The target is a coiled-coil protein from Legionella. Its site for the binder, a nanobody, lies mainly on helices, with further contacts along a proline-rich tail.

Target sequence: MRFFSQLPPLQLYKTLYQMTLEELEGLNRSYEPEFVQLGMREAEEERNLAEYRREMATLRSHQENHNPPELSAQITTFVLAIKASEKKLETIQQEVAALTNELRKVNAVLAQKRKETIQHPQEKYSPAPTSPNSP

Starting nanobody: EVQLVESGGGLVQPGGSLRLSCAASGFTISYYSMSWVRQAPGKGLEWIGRIDHSGLAAYNPSLQSLVTISRDNSKNTLYLQMNSLRAEDTATYYCARNSGAYDDPDYWGQGTTVTVSS

The predicted pose of the binder on its target:
């Protein structure tokens, strides 16, 4: 949670606008690991969900022939796991939306500061890229 | 698995325009900032620009007037619009996914070749 996100809207933008271009660029970059972490959580949960669904479908096919109590209990376990996994995915999407909204506020001020810098000699900030054949 | 596939390259006349696409699979593009990089024949890699998660782009100042980067998260696709192309823009164009460490690409496409010639 960023300090500025706790401020009322007018004070939030005033705080951001008082930052230097370099500080705003750093703030913008600070969002990258948070988005990546959410993406990794989503990917893990999607794998879990796919596995639960595959296993439940197999169990349901057996249930059509014979439905003992232990088979029904196993299916119930996977139904609950699927519901829990779907809830986690919903929470991740809500966190992504919140981060995206915060970043848009940062970027509104950053875009303005970048325009102001164009009226002065521009700093070169273009690190040499790595090999295009890296995994 | 993570893949980036560039397309839209080809032969174009000087002064022409081209739109390159980068189709991503194996990951959701919206979680990453993305970059375009090019390599002219016999030369090193040249950074074109980066677009962040909100759609705000930063460009190599020497190319800024010629290029526009955009993203369409619903199609999992990154775009590079190039205008007023010159012979020196002949290159292989690559898209890249930036890692959680800023300015550090972790996956690259195979590239698409643009040739600017009359």
């Amino acid at each position: 949670m960023r300090f500025f996100s706790q401020l009322p809207p007018l004070q939030l933008y005033k705080t951001l606008y008082q930052m230097t271009l370099e500080e705003l660029e750093g703030l913008n970059r600070s969002y990258e690991p948070e988005f990546v972490q959410l993406g990794m959580r989503e990917a893990e949960e999607e794998r879990n969900l796919a596995e639960y669904r595959r296993e439940m479908a197999t169990l349901r096919s057996h249930q059509e022939n014979h439905n003992p109590p232990e088979l029904s209990a196993q299916i119930t376990t996977f139904v609950l796991a699927i519901k829990a996994s779907e809830k986690k995915l919903e929470t991740i999407q809500q966190e992504v939306a919140a981060l995206t909204n915060e970043l848009r506020k940062v970027n509104a001020v950053l875009a303005q500061k970048r325009k102001e810098t164009i009226q002065h000699p521009q700093e070169k900030y273009s690190p040499a890229p790595t090999s295009p054949n890296s995994p | 698995e993570v893949q980036l596939v560039e397309s839209g390259g080809g032969l174009v006349q000087p002064g022409g325009s081209l739109r390159l696409s980068c189709a991503a699979s194996g990951f959701t593009i919206s979680y990453y900032s993305m970059s375009w990089v090019r390599q002219a024949p016999g030369k090193g890699l040249e950074w074109i620009g980066r677009i962040d998660h909100s759609g705000l782009a930063a460009y190599n100042p020497s190319l800024q007037s010629l290029v526009t980067i955009s993203r369409d998260n619903s199609k999992n696709t990154l775009y590079l619009q190039m205008n007023s192309l010159r012979a020196e823009d002949t290159a292989t164009y690559y898209c890249a996914r930036n890692s959680g460490a800023y300015d550090d690409p972790d996956y690259w496409g195979q590239g698409t070749t643009v040739t600017v010639s009359s």

Each effect reported here rests on a model's rating of a predicted interface, so structures and outcomes alike are computed, not measured. Residues are numbered sequentially along each chain, not by an antibody scheme.

## Round 1

The binder's Y31, in CDR1, lies against target F35, L38, G39 and V96 and hydrogen-bonds to E42, while D103 in CDR3 touches target Y125. What do Y31->N and D103->V do together?

Prediction: Predicted affinity decreases sharply, and no reliable binding pose emerges. Losing the tyrosine's broad contact is a plausible cause, but the two effects cannot be separated. The starting design remains the current lead.

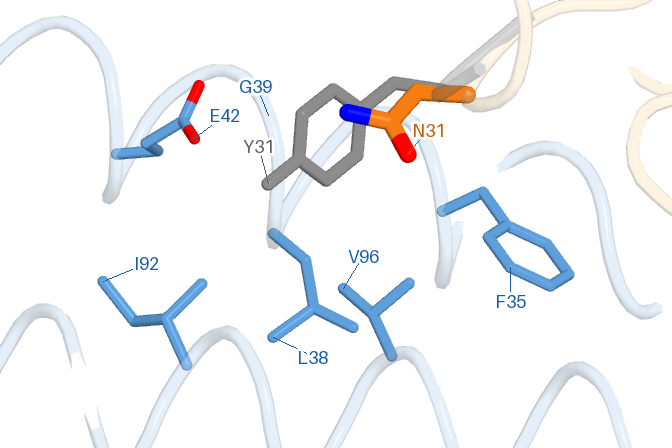
Y31->N overlaid on the earlier pose near target F35, L38 and E42, with the old side chain gray, the new one orange and target residues blue. In every panel, a dashed line is a polar contact in that particular model; a bond that most other predictions lack is treated as absent in the text.

## Round 2

G100 in CDR3 grazes target E32, P33 and V36. How does G100->S fare?

Prediction: It is expected to hurt badly, leaving the binder's placement uncertain. In this version of the loop, a side chain may crowd the helix or disturb a shape that glycine allows.

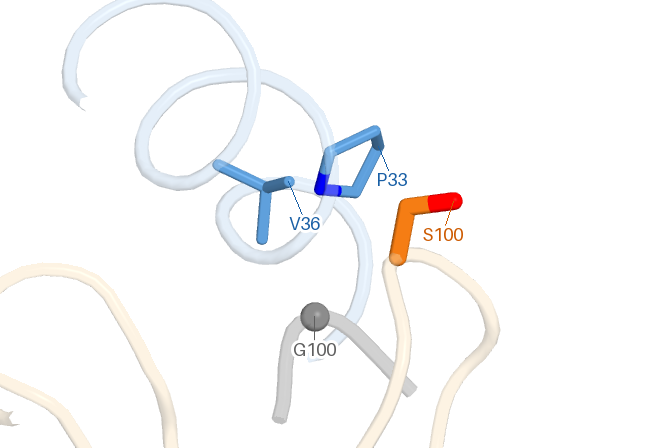
G100->S beside target P33 and V36.

## Round 3

S99 in CDR3 makes only faint contact with target E32. What follows from S99->T, which adds a methyl group?

Prediction: The mutation is predicted to be neutral and is not kept. T99 brushes target E32 and V36. Target R29 gains a hydrogen bond to the backbone of binder A101 but loses its contact with binder Y102, changes that may cancel.

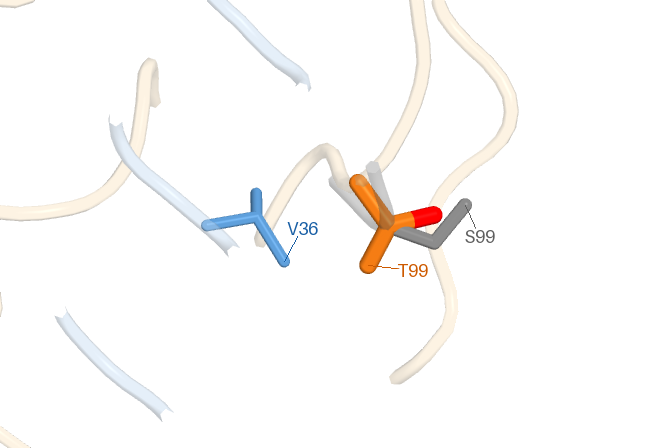
S99->T beside target V36.

## Round 4

What happens when G100->K puts a long, positive side chain where the binder's glycine skims target E32, P33 and V36?

Prediction: Predicted affinity decreases greatly, with no dependable pose. Lysine could in principle pair with target E32, but this loop may lack the room or flexibility to accommodate it.

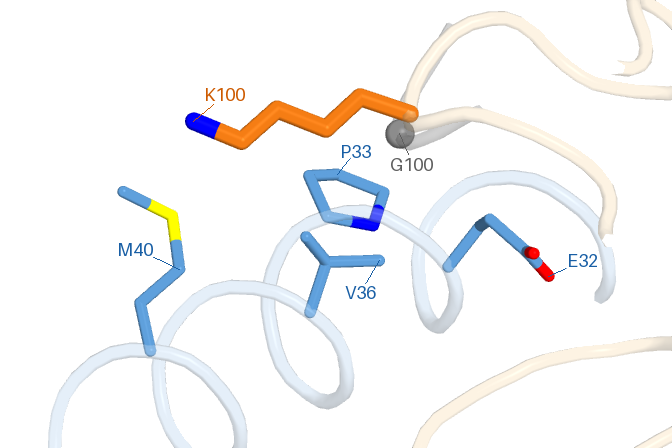
G100->K near target E32, P33, V36 and M40.

## Round 5

D52 in CDR2 hydrogen-bonds to target N28 and N107. What is the effect of D52->Y?

Prediction: It is predicted to be strongly deleterious, and the binder cannot be placed with confidence. The short aspartate bridges two helices, a job that a bulky ring probably cannot do.

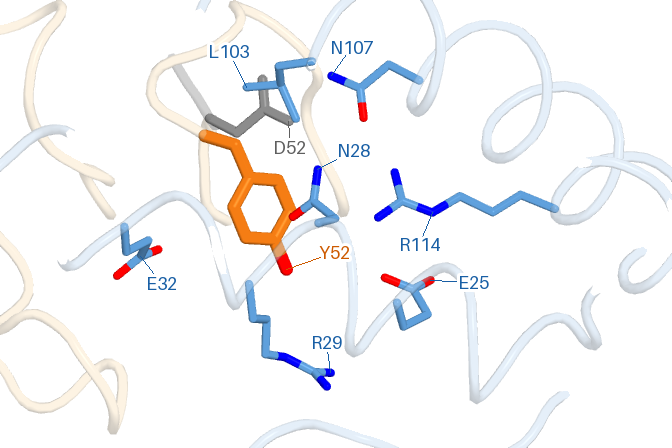
D52->Y overlaid on the earlier pose near target N28, E32 and N107.

## Round 6

Y102 in CDR3 rests against target R29. How does Y102->D change things?

Prediction: Predicted affinity decreases. D102 makes no lasting target contact, although the backbone of binder S33 gains a hydrogen bond to target E32. No salt bridge forms from D102 to the arginine, and the loop may prefer an aromatic ring here.

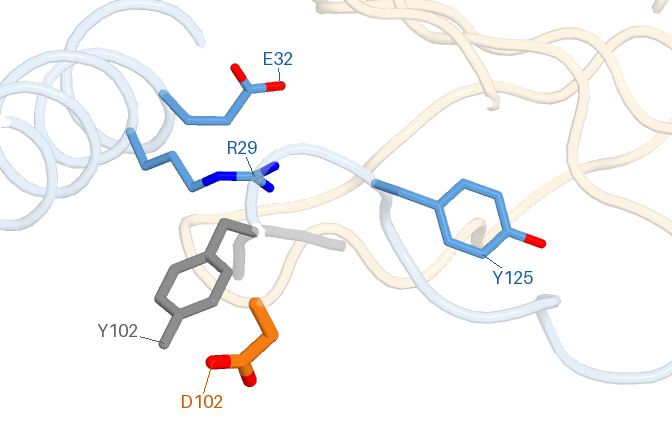
Y102->D with target R29, E32 and Y125.

## Round 7

R50 in CDR2 forms a salt bridge with target E32 while sitting near the like charge of target R29. What does R50->Y do?

Prediction: It is expected to hurt severely, and no clear pose results. Losing the salt bridge likely outweighs any relief from repulsion.

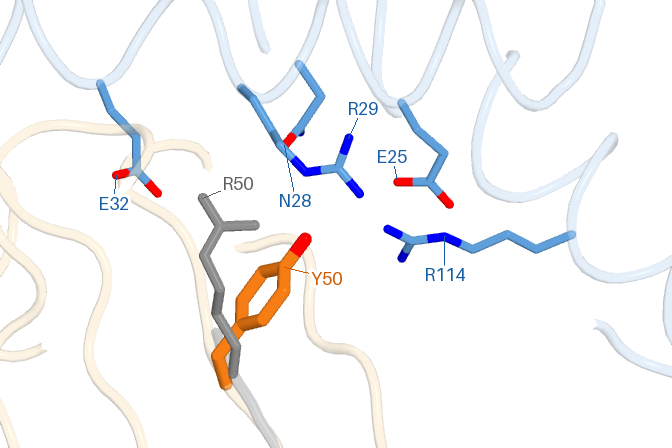
R50->Y overlaid on the earlier pose near target N28, R29 and E32.

## Round 8

In CDR2, R50 pairs with target E32, and D52 bonds to target N28 and N107. What comes of combining R50->G and D52->L?

Prediction: Predicted affinity decreases steeply, leaving no trustworthy pose. Neither new side chain can make those polar contacts, a likely explanation, though each mutation's share is unknown.

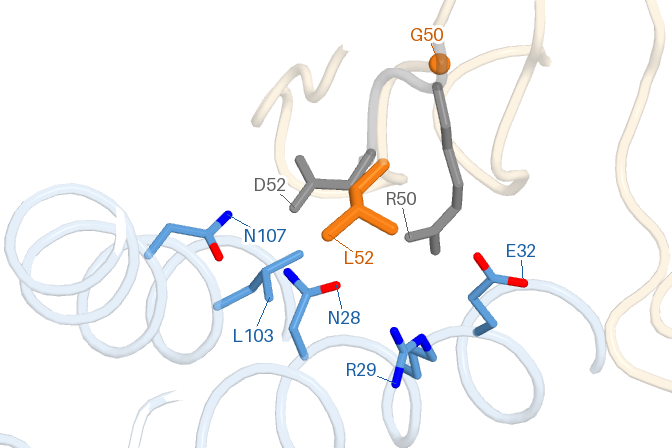
R50->G and D52->L overlaid on the earlier pose near target N28, E32 and N107.

## Round 9

The binder's R50 sits close to both target R29 and its salt-bridge partner, target E32. What if R50->E reverses its charge?

Prediction: The reversal is predicted to be highly deleterious, with no settled pose. Glutamate might attract R29, but pairing with E32 appears to matter more.

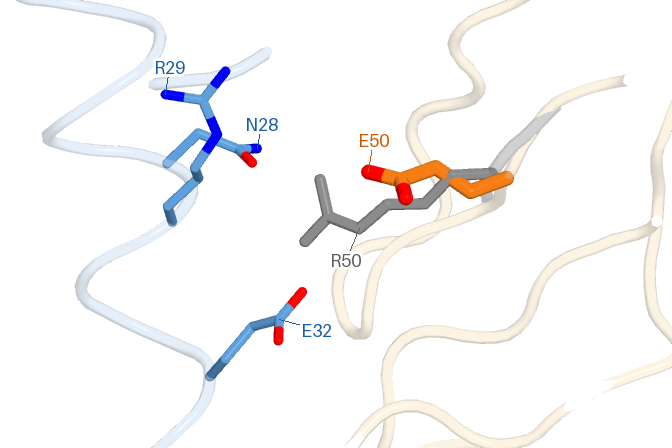
R50->E overlaid on the earlier pose near target N28, R29 and E32.

## Round 10

Still in the starting design, CDR3's S99 lightly touches target E32 and Y102 leans on target R29. How do S99->T and Y102->F fare together?

Prediction: Predicted affinity increases, and this variant becomes the current lead. T99 still only grazes target E32, and F102 has no stable target contact, so the contacts do not explain the gain. Since S99->T alone is predicted to be neutral, removing the tyrosine hydroxyl probably contributes, by itself or together with T99.

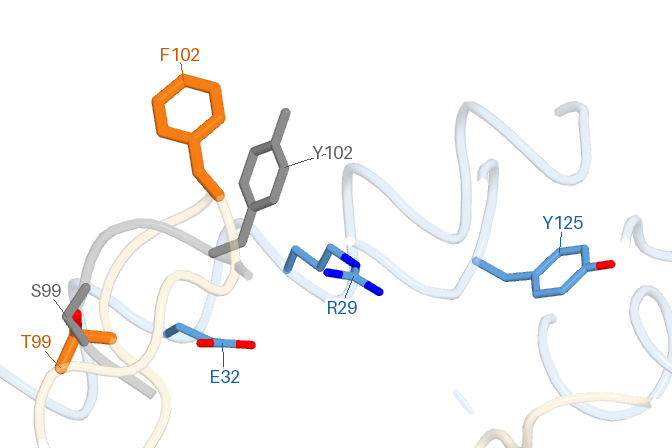
S99->T and Y102->F with target R29, E32 and Y125.

## Round 11

The binder's Y31 covers target F35, L38, G39 and V96 and bonds to E42. What does Y31->R do to the current lead?

Prediction: It is expected to hurt greatly, and the pose becomes uncertain. Arginine could pair with target E42, but it probably covers this largely nonpolar patch less well than a ring does.

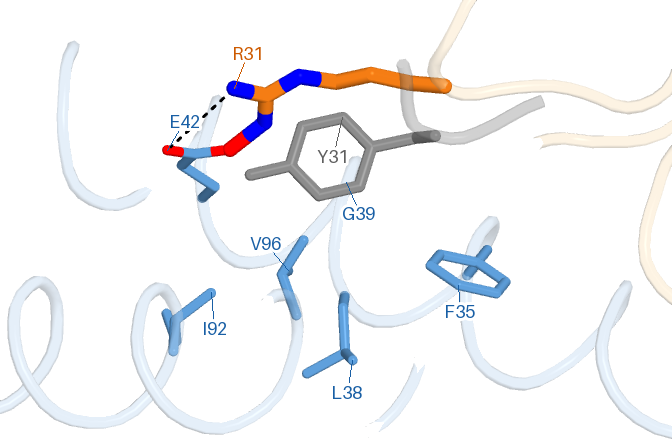
Y31->R among target F35, L38, E42 and V96.

## Round 12

H53 in CDR2 nestles against target E32 and F35. What results from H53->S?

Prediction: Predicted affinity decreases. The binder adopts a different pose, in which S53 hydrogen-bonds to target E55 and touches L59. The move suggests that the histidine ring helps hold the binder at its original site.

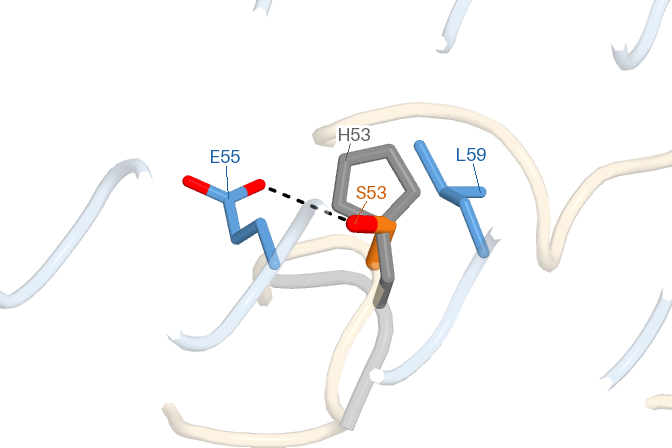
H53->S near target E55 and L59, with the old binder overlaid on the new pose.

## Round 13

The binder's D52 links target N28 and N107. How does D52->L fare as a single mutation?

Prediction: It is predicted to be severely deleterious, without a credible pose. Leucine branches much like aspartate but has no hydrogen-bonding group, which points to polar chemistry, beyond size, as the need here.

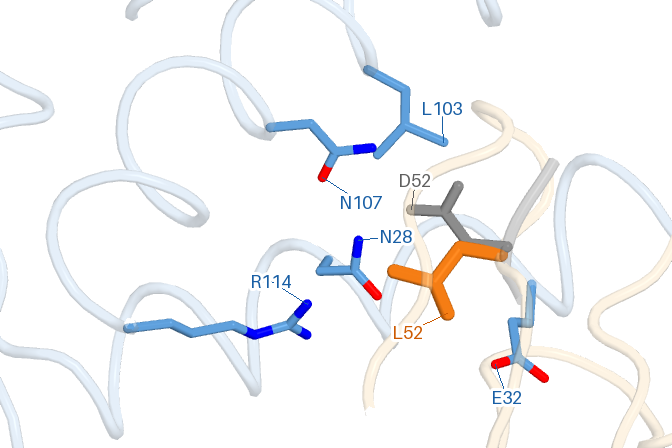
D52->L overlaid on the earlier pose near target N28, L103 and N107.

## Round 14

With T99 and F102 in CDR3, the binder's G100 lightly contacts target R29, E32 and P33. What does G100->S do in this setting?

Prediction: It is expected to help, and joins the current lead. The pose shifts, S100 just brushes target E32, and binder H53 gains a hydrogen bond to that glutamate. The contrast with round 2 suggests that the altered neighbors let the loop accommodate serine, with the benefit arising indirectly.

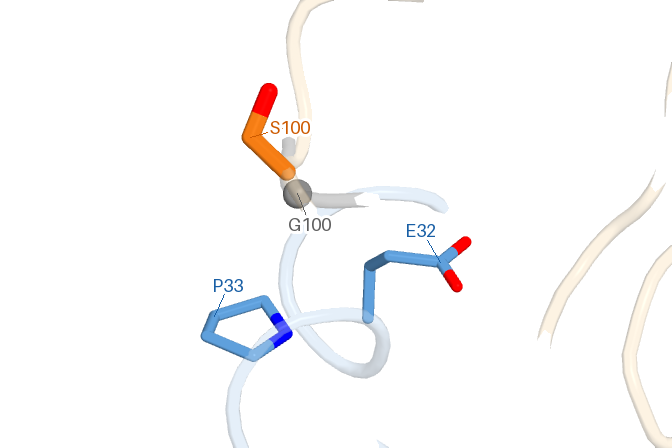
G100->S beside target E32 and P33.

## Round 15

S54 in CDR2 touches target L103 and hydrogen-bonds to N107. What follows from S54->T?

Prediction: Predicted affinity increases, and the mutation is carried forward. T54 keeps both contacts and also reaches target R104. The added methyl likely improves packing while the hydroxyl preserves the bond.

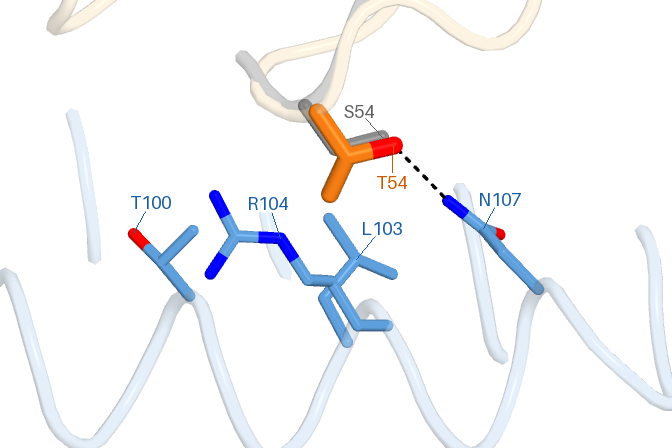
S54->T among target T100, L103, R104 and N107.

## Round 16

In CDR2, D52 bonds to target N28 and N107, and A58 only just reaches target R114. What do D52->Y and A58->I do together?

Prediction: The pair is expected to hurt badly, and no reliable pose appears. Given round 5, D52->Y could account for the loss, leaving the effect of A58->I unknown.

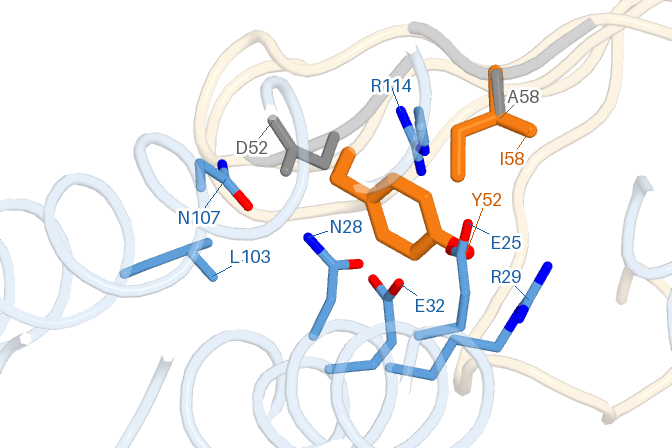
D52->Y and A58->I overlaid on the earlier pose near target N28, N107 and R114.

## Round 17

The binder's Y31 sits on the patch around target F35 and L38, while its H53 touches target F35 and bonds to E32. What is the effect of Y31->S with H53->P?

Prediction: Predicted affinity decreases sharply, and the binder's placement is unresolved. Removing two rings from around target F35 is a likely cause, and proline may also distort CDR2, but neither mutation is isolated here.

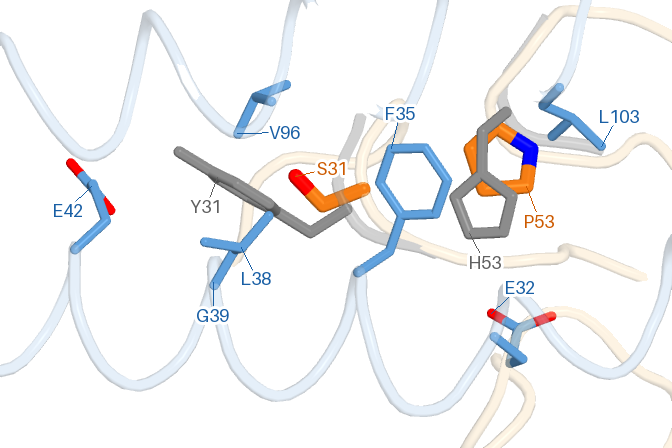
Y31->S and H53->P overlaid on the earlier pose near target E32, F35, L38 and E42.

## The best design and what the predictions favor

The best design is that of round 15, carrying S54->T, S99->T, G100->S and Y102->F. Its predicted affinity is far above that of the start, and its interface is modelled with confidence.

Final nanobody: EVQLVESGGGLVQPGGSLRLSCAASGFTISYYSMSWVRQAPGKGLEWIGRIDHTGLAAYNPSLQSLVTISRDNSKNTLYLQMNSLRAEDTATYYCARNTSAFDDPDYWGQGTTVTVSS

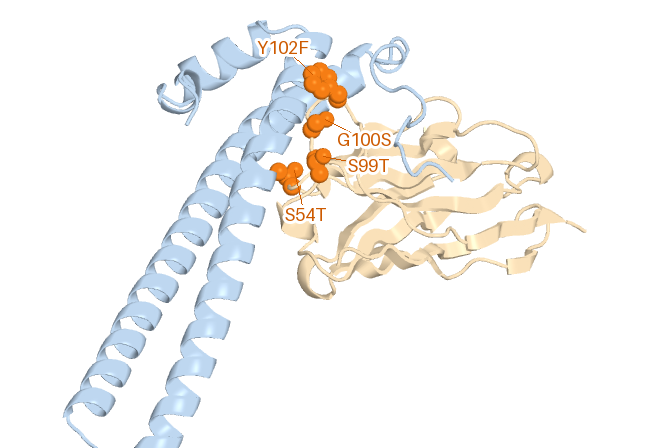
The whole final complex, with the target pale blue, the binder pale orange and side chains that differ from the start as orange spheres.

The predictions favor a binder anchored through CDR1 and CDR2. They call for tyrosine at binder position 31 over target F35, L38 and V96, arginine at 50 to pair with target E32, aspartate at 52 to bridge target N28 and N107, and histidine at 53 against target E32 and F35. Threonine at 54 adds packing while keeping its bond to target N107. The binder's framework residues V37, L45 and W108 meet the target's tail around P129, though no mutation tests them.

In CDR3, the predictions favor T99, S100 and F102 as a set, apparently for loop shape more than direct contact. They disfavor aspartate at binder position 102, and serine or lysine at 100 in the otherwise unchanged starting loop. They also argue against giving up the rings at 31 and 53, removing or reversing the charge at 50, or putting a bulky or nonpolar side chain at 52.